# Side-chain choices for a minibinder against a Methylophilus transporter

A protein surface that mixes nonpolar side chains with exposed polar groups sets two demands at once. A binder has to cover the nonpolar parts closely, yet any amide or backbone carbonyl it shields from water needs a new hydrogen-bonding partner. The target here, a protein annotated as a transporter from Methylophilus, presents such a surface. The sequence used may represent just one domain.

Target sequence: MTGKQAAFQQMLFEQIPQTKHLGMHIRHMTEDCLTMQGQFDLNKNHLNIVFGGSIAAISITTAWSFLQHRIALAGLHGALVIKQQTVKFLLPIRSDFECIASLHTNEDWAPFLTSYIQRGRARIQVNAQLRCEGKTCATFEGTFVLYQPSESAG

Starting minibinder, 76 residues: EEEEEEEEEDLEISRKLLKEFAKLYIKNNKLEVNEESIEEAFRVFRRNLGSYKPAPKSEKAWSKLFKKVKKELLEE

The predicted pose of the binder on its target:
């Protein structure tokens, strides 16, 4: 685990406290991919499977973290927010799991940056999968917006 | 000759984008405007946008673009 990964992990727990309560730990963080470890015991429901709300929260956070890190690697920053998402629940999750996020397609990256540089606003789709015991148990698709916040809110 | 003229137009579009990116990069990272920070921005630009149209298609074209934009940024 690199020093940059550890710093990002600490920032998540400090600035988004729910990530700590749900037990989100970054396992792997590169330019092209971010993998979040999910803990079954912290996220199970009354049927002893992972709670659907946790799946949604972990998916958004993993996708957001991936994209935030990649934007930072490009030396840029801004306000990053989700516009819309779809989560598909495919199989019950009964043990510790991982959430893996990446771009919908790598071809979207350059237009995303170009729009942000030229217009101060850009949209991009990030995909994620929740995997448990070698199987894809849920999928996430989210559209994120990066914009430059105004000092005067206007 | 026609291909060379099209490449020059592509360089102008890339010049504007590179200049805008470099300014934003230096501002966002709170760097001073100097050769070191500009060259850093150029490396990051090429890594992220180097294969996107209208990017230069040869090392000679990249070098020409970088030299021009660096001069412009240092004169501001």
């Amino acid at each position: 685990m690199t020093g940059k990964q550890a710093a990002f992990q600490q920032m998540l727990f400090e600035q988004i406290p729910q990530t700590k309560h749900l037990g989100m730990h970054i396992r792997h963080m590169t330019e092209d991919c971010l993998t979040m470890q999910g803990q079954f015991d912290l996220n199970k429901n009354h049927l002893n499977i992972v709670f659907g709300g946790s799946i949604a929260a972990i998916s958004i956070t993993t996708a957001w973290s991936f994209l935030q890190h990649r934007i930072a690697l490009a030396g840029l920053h801004g306000a990053l927010v989700i516009k819309q998402q779809t989560v598909k629940f495919l199989l019950p999750i009964r043990s510790d799991f991982e959430c893996i996020a990446s771009l919908h397609t790598n071809e979207d990256w350059a237009p995303f940056l170009t729009s942000y540089i030229q217009r101060g606003r850009a949209r991009i789709q990030v995909n994620a999968q929740l995997r448990c015991e070698g199987k894809t148990c849920a999928t996430f698709e989210g559209t994120f917006v990066l914009y430059q916040p105004s000092e005067s809110a206007g | 000759e026609e291909e060379e003229e099209e490449e020059e137009e592509d360089l102008e579009i890339s010049r504007k984008l590179l200049k805008e990116f470099a300014k934003l990069y230096i501002k966002n990272n709170k760097l001073e405007v100097n050769e070191e920070s500009i060259e850093e921005a150029f490396r990051v630009f090429r890594r992220n946008l180097g294969s996107y149209k209208p990017a230069p298609k040869s090392e000679k074209a990249w070098s020409k673009l970088f030299k021009k934009v660096k001069k412009e940024l240092l004169e501001e």

Every structure and every effect on binding described here is a computed prediction, with no measurement behind it.

The site combines a helical stretch of the target, including W109, A110, L113, T114, Y116, I117 and Q118, with a segment from L73 to H77 that passes from helix into loop. The binder meets it with helix 1 (including L17, F21, L24, Y25, N28 and N29), helix 2 (including V44, N48 and L49) and the loop residue Y52.

All substitutions are in the binder. Each candidate is built from the best design so far, called the incumbent, and compared with it. Its substitutions carry forward only if it takes the incumbent's place.

## L49V and Y52R

Binder L49 packs against target A110 and L113, and Y52 lies against A110, P111 and T114. The candidate shortens the leucine to valine and replaces the tyrosine with arginine.

The pair scores far below the starting design, and no reliable binding pose emerges. Valine has less reach than leucine, and arginine puts a charge where a ring covered a largely nonpolar surface. Either could be responsible.

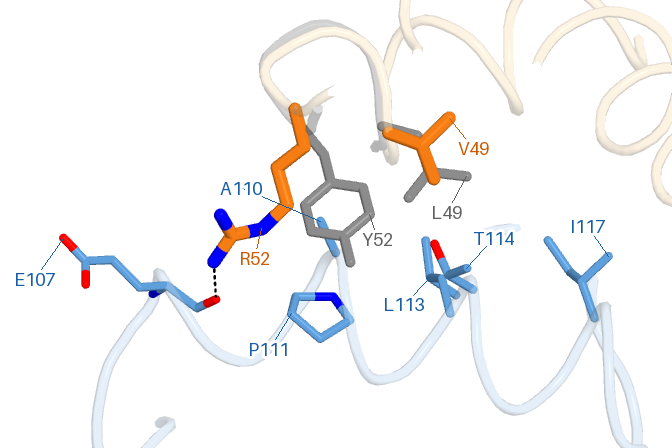
L49V and Y52R near target A110, P111, L113 and T114, with old side chains in gray, new ones in orange and target residues in blue. Dashes in these pictures mark polar contacts in a single prediction; only those that persist from model to model count as bonds in the text.

## L17D and L49I

On helix 1, L17 rests against target T114, I117 and Q118. It becomes aspartate, while L49, which touches target A110 and L113, becomes its isomer isoleucine.

This candidate is a much poorer predicted binder. D17 hydrogen-bonds to Q118 but gives up T114 and I117, and I49 keeps only L113. The new hydrogen bond apparently cannot pay for the packing lost at the two positions.

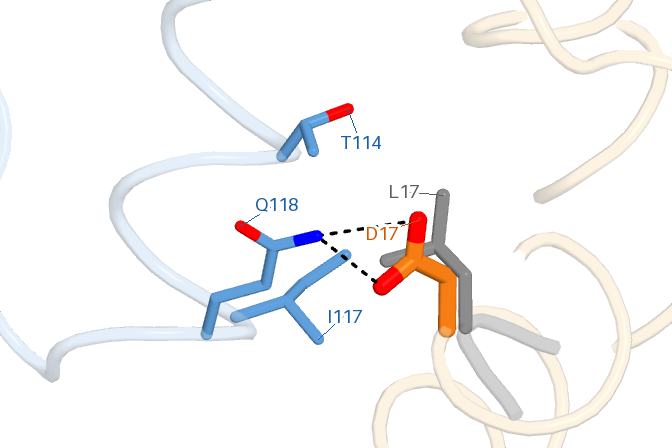
L17D beside target T114, I117 and Q118.

## N28Q and Y52W

N28 packs against target H77, and Y52 covers target A110, P111 and T114. Both grow, the amide by one methylene group and the aromatic side chain by a second ring.

The candidate scores about level with the incumbent, which stays. Q28 still touches H77 and adds hydrogen bonds to its backbone and to target Y116. Binder N48 picks up target A74, but W52 lets go of P111. A gain and a loss may cancel, or neither substitution may matter much.

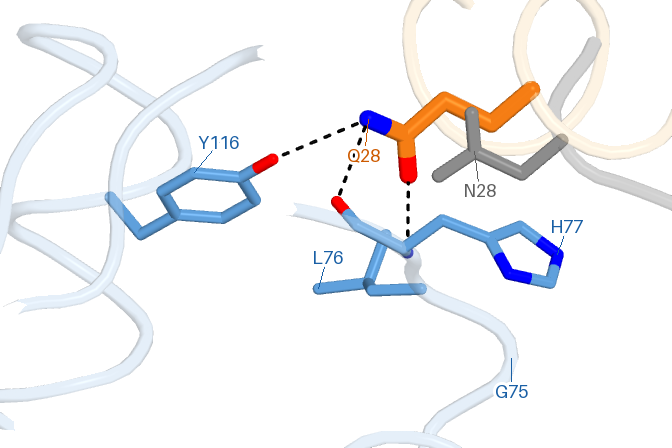
N28Q with target G75, L76, H77 and Y116.

## L24H and R47N

L24 sits against a hydrophobic cluster on the target formed by L76, Y116 and I117, whereas R47 only grazes target E31. They become histidine and asparagine, respectively.

Together they are predicted to destabilize the complex severely, leaving no dependable pose. A polar imidazole plausibly suits that cluster poorly, although the loss of the arginine may also contribute.

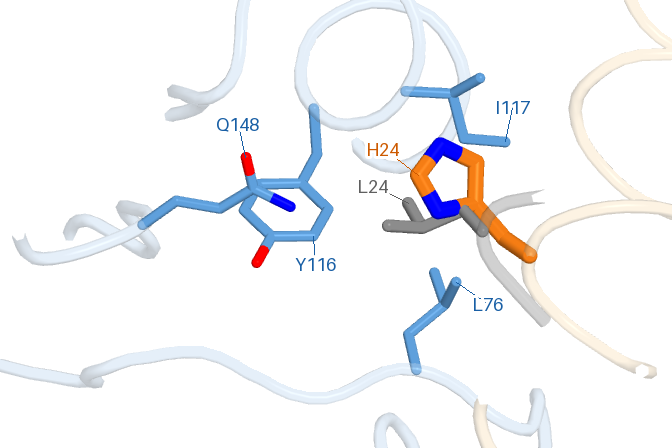
L24H among target L76, Y116, I117 and Q148.

## L17D and N29S

Aspartate again replaces L17, the residue against target T114, I117 and Q118. This time it comes with serine in place of N29, which hydrogen-bonds to the backbone of target G75.

The combination is expected to reduce affinity sharply, and the binder cannot be placed with confidence. Both D17 candidates fare badly, which casts suspicion on a carboxylate beside I117. Serine may also be too short to reach G75.

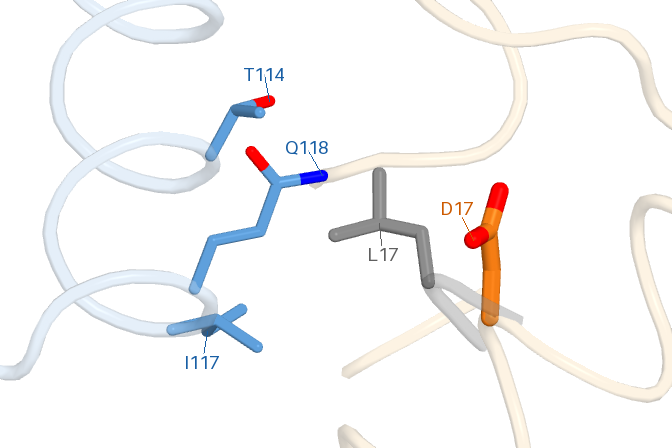
L17D facing target T114, I117 and Q118.

## E20K

E20 on helix 1 makes only glancing contact with target I117 and Q118. Lysine reverses its charge and lengthens the side chain.

The substitution is predicted to stabilize the complex, and this candidate becomes the incumbent. K20 hydrogen-bonds to the backbone of Q118. The likely explanation is that lysine can donate a hydrogen bond to an exposed carbonyl, which a charged glutamate cannot do. With no other substitution present, the credit belongs to this position.

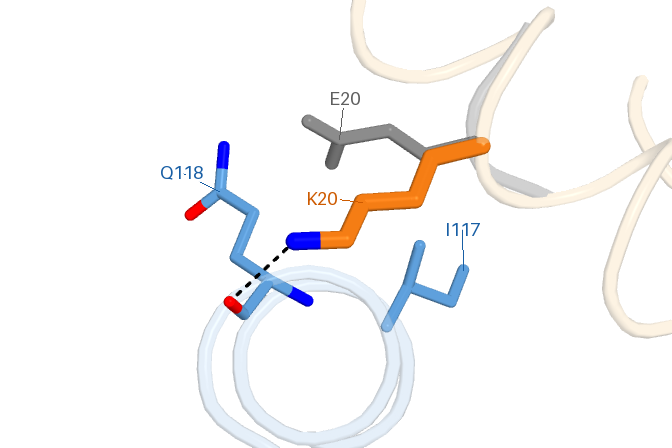
E20K next to target I117 and Q118.

## L24F and N48H

In the new incumbent's model, L24 packs against target I117, while N48 hydrogen-bonds to target W109 and touches L113. Both receive rings, phenylalanine at 24 and histidine at 48.

The result scores far below the incumbent. Locally it looks attractive: F24 reaches target L76, Y116, I117 and Q148, and H48 adds A74 to the asparagine's contacts. Binder N28 and N29 also gain hydrogen bonds to target H77. However, binder L17 loses its hold on T114, I117 and Q118. The added bulk may shift helix 1, so that one part gains contact at another's expense.

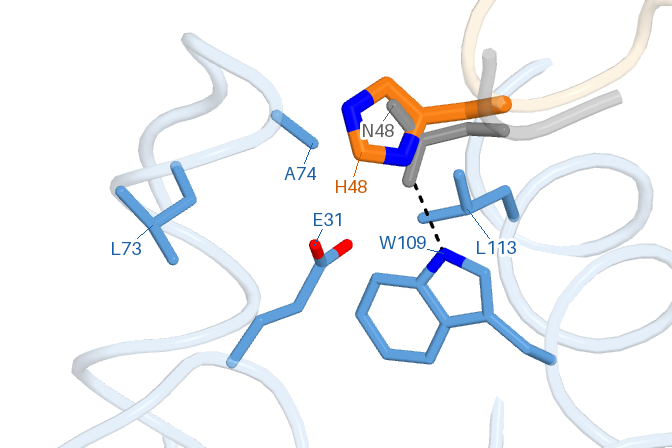
N48H with target A74, W109 and L113.

## F21L and R47Q

F21 spans target L76 and I117, and R47 now hydrogen-bonds to the backbone of target L73. Each is shortened, to leucine and glutamine respectively.

The pair is expected to hurt binding badly. L21 retains only I117, Q47 has no consistent partner, and binder K20 loses its bond to the Q118 backbone. Both original side chains may be needed for their reach, though their contributions cannot be separated here.

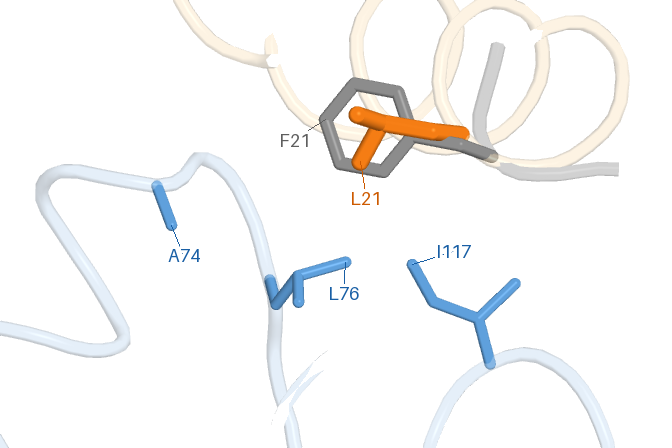
F21L near target A74, L76 and I117.

## R43L and N48Q

R43 on helix 2 has no stable contact with the target and becomes leucine. N48, which bonds to target W109 and touches L113, is extended to glutamine.

This candidate is a better predicted binder and takes over as incumbent, carrying both substitutions forward alongside K20. Q48 preserves the earlier contacts and adds target A74, while L43 stays clear of the interface. Elsewhere, binder L24 gains target Y116, N28 gains L76 and a bond to the H77 backbone, and Y52 loses P111 and T114. A longer, flexible amide may seat the binder better, but an indirect effect of L43, such as favoring the helix, remains possible.

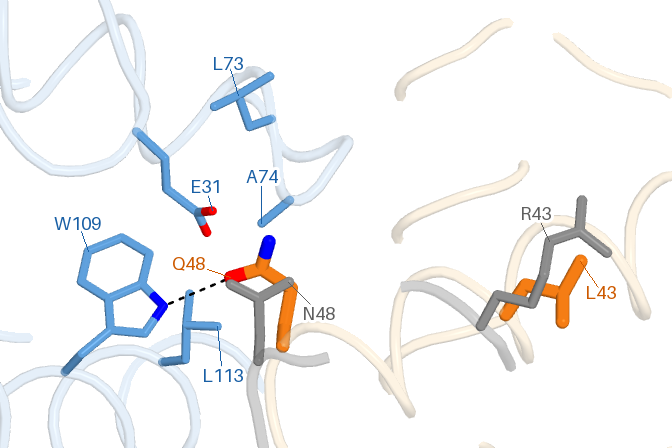
N48Q and R43L, shown with target E31, A74, W109 and L113.

## L49N

L49, still against target A110 and L113, is replaced by asparagine, which is roughly similar in shape but polar.

This single substitution is predicted to destabilize the complex greatly. N49 makes no persistent target contact, and binder N28, on the other helix, loses its packing on L76 and its hydrogen bonds with H77. An amide probably gains little from these nonpolar target side chains, and the distant losses suggest that position 49 helps position the whole binder.

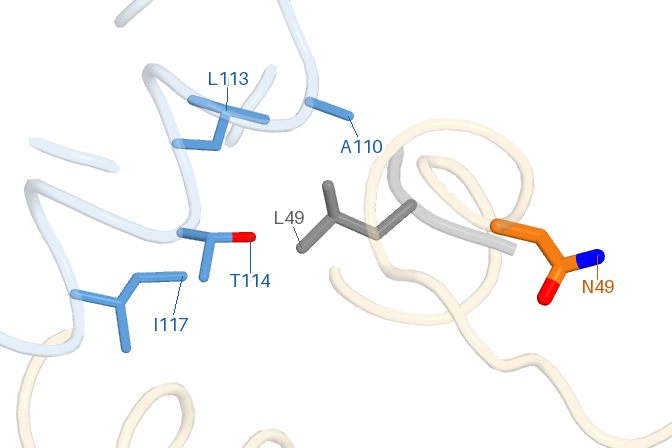
L49N opposite target A110, L113, T114 and I117.

## L49F

The same leucine, with the same target partners A110 and L113, now becomes the larger, aromatic phenylalanine.

Predicted binding is essentially unchanged, so leucine stays. F49 keeps both contacts and extends to target I117. Binder L24 also gains I117 and Y52 bonds to the backbone of target N106, while N28 loses L76. The position seems to have room for a ring without rewarding the extra surface.

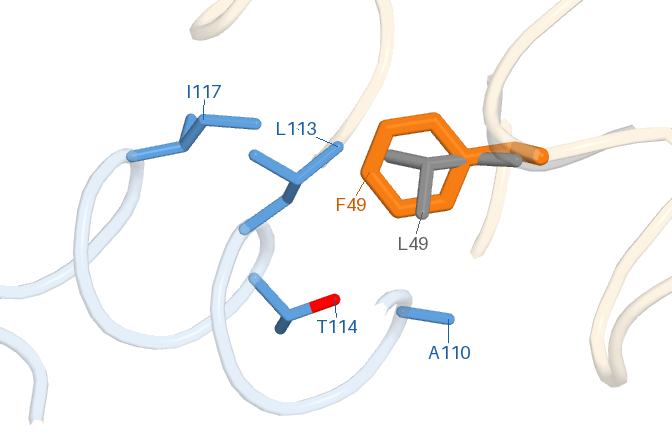
L49F with target A110, L113, T114 and I117.

## L17S and Q48R

Serine replaces L17, which touches target T114, I117 and Q118. Arginine replaces Q48, which packs against target A74 and L113 and bonds to W109.

The candidate scores far below the incumbent and has no credible pose. Serine offers little of leucine's nonpolar surface, and arginine may be too long or too charged for the space that glutamine fills. The blame could lie with either or both.

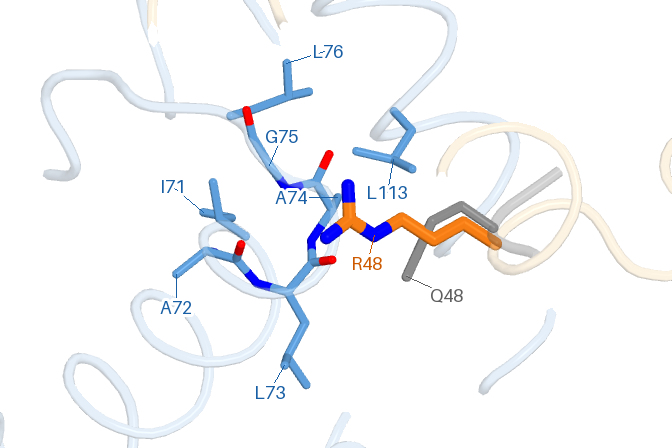
Q48R laid onto the earlier design's pose, near target L73, A74, L76 and L113.

## L17N and V44Y

Here L17 becomes asparagine, placing an amide against target T114, I117 and Q118. V44, a small residue resting on target A74, becomes tyrosine.

A large loss of affinity is expected, and the model settles on no convincing complex. Tyrosine may crowd the surface around A74. The result also fits a need for hydrophobicity at 17, although every polar replacement there has come with a second substitution.

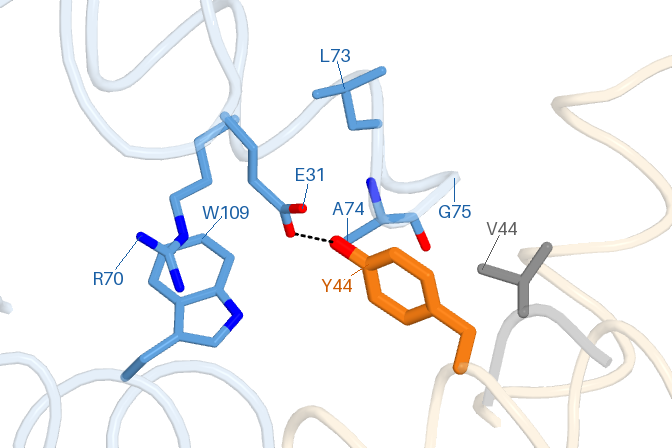
V44Y near target E31, L73, A74 and W109.

## K27F and L49I

K27 on helix 1 has no regular target partner and becomes phenylalanine. L49, against target A110 and L113, becomes isoleucine.

This is a poorer predicted binder, though the drop is less severe than with L49N. F27 finds nothing to hold, and I49 again touches L113 without A110. Binder Y52 regains target P111, but N28 loses a bond to the H77 backbone. Isoleucine branches closer to the main chain than leucine, which may explain the repeated loss of A110, though F27 could share in the outcome.

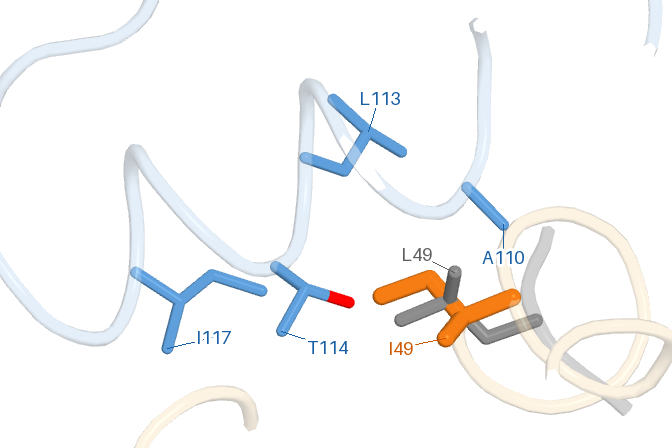
L49I beside target A110 and L113.

## N28Q and V44I

N28 now packs against target L76 and H77 and forms backbone hydrogen bonds with H77, while V44 touches target A74. Each gains one carbon, giving glutamine and isoleucine.

The pair is expected to enhance affinity, and both substitutions enter the new incumbent. Q28 gives up L76 but packs on H77 and bonds to both the H77 backbone and Y116, linking the target's loop to its helix. I44 stays on A74, and binder N29 gains a bond to H77. Since N28Q with Y52W brought no net gain, that link alone may not explain the improvement. Isoleucine may fit more snugly, or the substitutions acquired since then may matter.

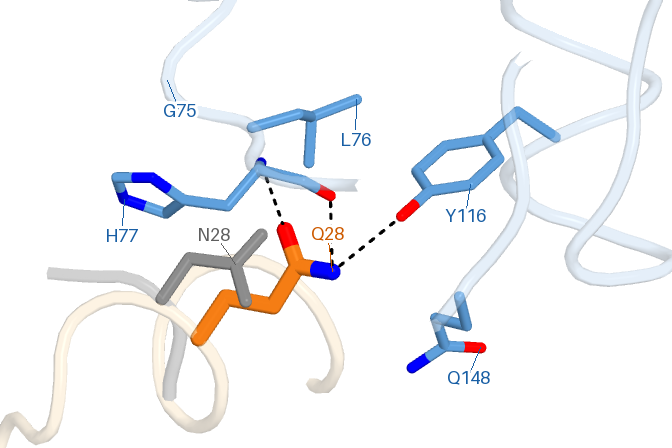
N28Q near target L76, H77, Y116 and Q148.

## E2S and L49F

E2, at the start of helix 1, makes no lasting target contact and becomes serine. Phenylalanine again replaces L49 against target A110 and L113.

The candidate scores on a par with the incumbent, and neither substitution is kept. S2 stays out of the interface. As before, F49 adds target I117, and binder Y52 bonds to the backbone of target N106. The repeat supports the view that phenylalanine is tolerated here without advantage.

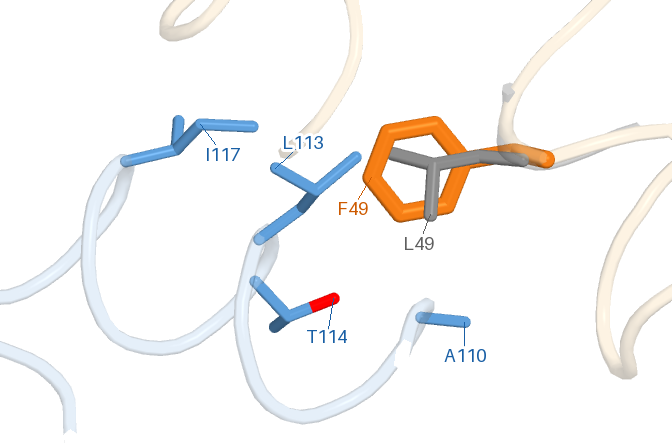
L49F against target A110, L113 and I117.

## Q28K and Q48N

Q28 links target H77 and Y116. Q48 packs against target A74 and L113 and now bonds to E31 as well as W109. The first becomes lysine, and the second reverts to asparagine.

The candidate is a far poorer predicted binder, with no trustworthy pose. Earlier designs bind in the models with N48, so suspicion falls on K28, which can donate hydrogen bonds but, unlike an amide, cannot accept them. The shorter residue at 48 may add to the loss.

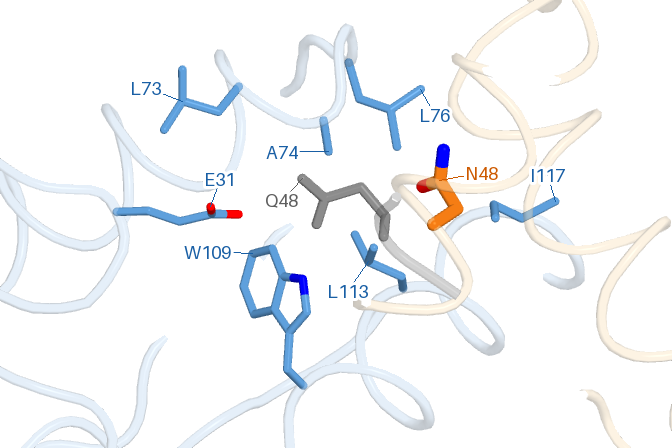
Q48N laid onto the earlier design's pose, with target E31, A74, W109 and L113.

## R47Y and Q48L

R47 forms a salt bridge with target E31 and bonds to the L73 backbone. Its neighbor Q48 bonds to target E31 and W109 and packs against A74 and L113. They become tyrosine and leucine.

These substitutions are predicted to destabilize the complex strongly, and no well-defined pose remains. Tyrosine cannot form the salt bridge, and leucine's side chain cannot hydrogen-bond, so this polar part of the target probably loses partners it needs.

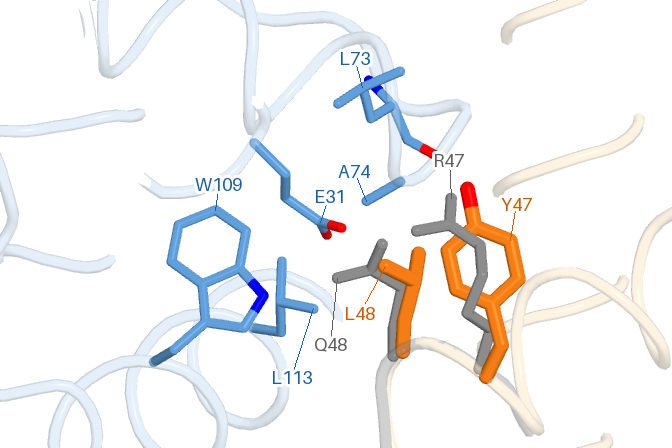
R47Y and Q48L laid onto the earlier design's pose, near target E31, L73, A74 and W109.

## The resulting design

The best design overall carries E20K, N28Q, R43L, V44I and N48Q. It scores far above the starting design, and its interface is predicted with confidence.

Final sequence: EEEEEEEEEDLEISRKLLKKFAKLYIKQNKLEVNEESIEEAFLIFRRQLGSYKPAPKSEKAWSKLFKKVKKELLEE

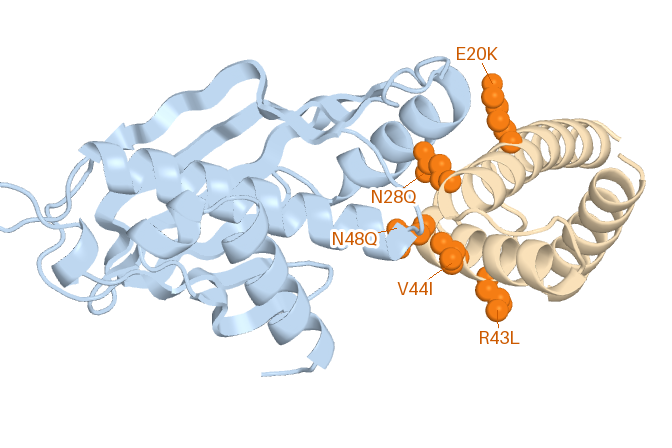
The whole final complex, with the target in pale blue, the binder in pale orange and side chains that differ from the start as orange spheres.

## What this target wants from a binder

The predictions favor a hydrophobic center. Binder L17, F21 and L24 together cover target L76, T114, Y116, I117 and Q118, and L49 covers A110 and L113. Position 49 accepts leucine or phenylalanine, whereas asparagine is expected to hurt badly, and valine and isoleucine appear only in lower-scoring candidates. Binder Y25 on target G75, I44 on A74 and Y52 on A110 and P111 complete the packing.

Around that center, the predictions favor polar side chains able to reach specific partners: K20 for the target's Q118 backbone, Q28 for H77 and Y116, N29 for the G75 backbone and H77, R47 for E31 and the L73 backbone, and Q48 for E31 and W109. Of these, only lysine at 20 has its benefit shown in isolation.

The paired substitutions suggest, less firmly, avoiding polar residues at 17 and 24, a smaller residue at 21, added rings at 24, 44 and 48, a positive charge at 28, 48 or 52, and the removal of the polar partners at 47 and 48. Extra contacts alone do not earn a better prediction. The favored designs keep the existing hydrophobic packing while meeting the polar groups around it.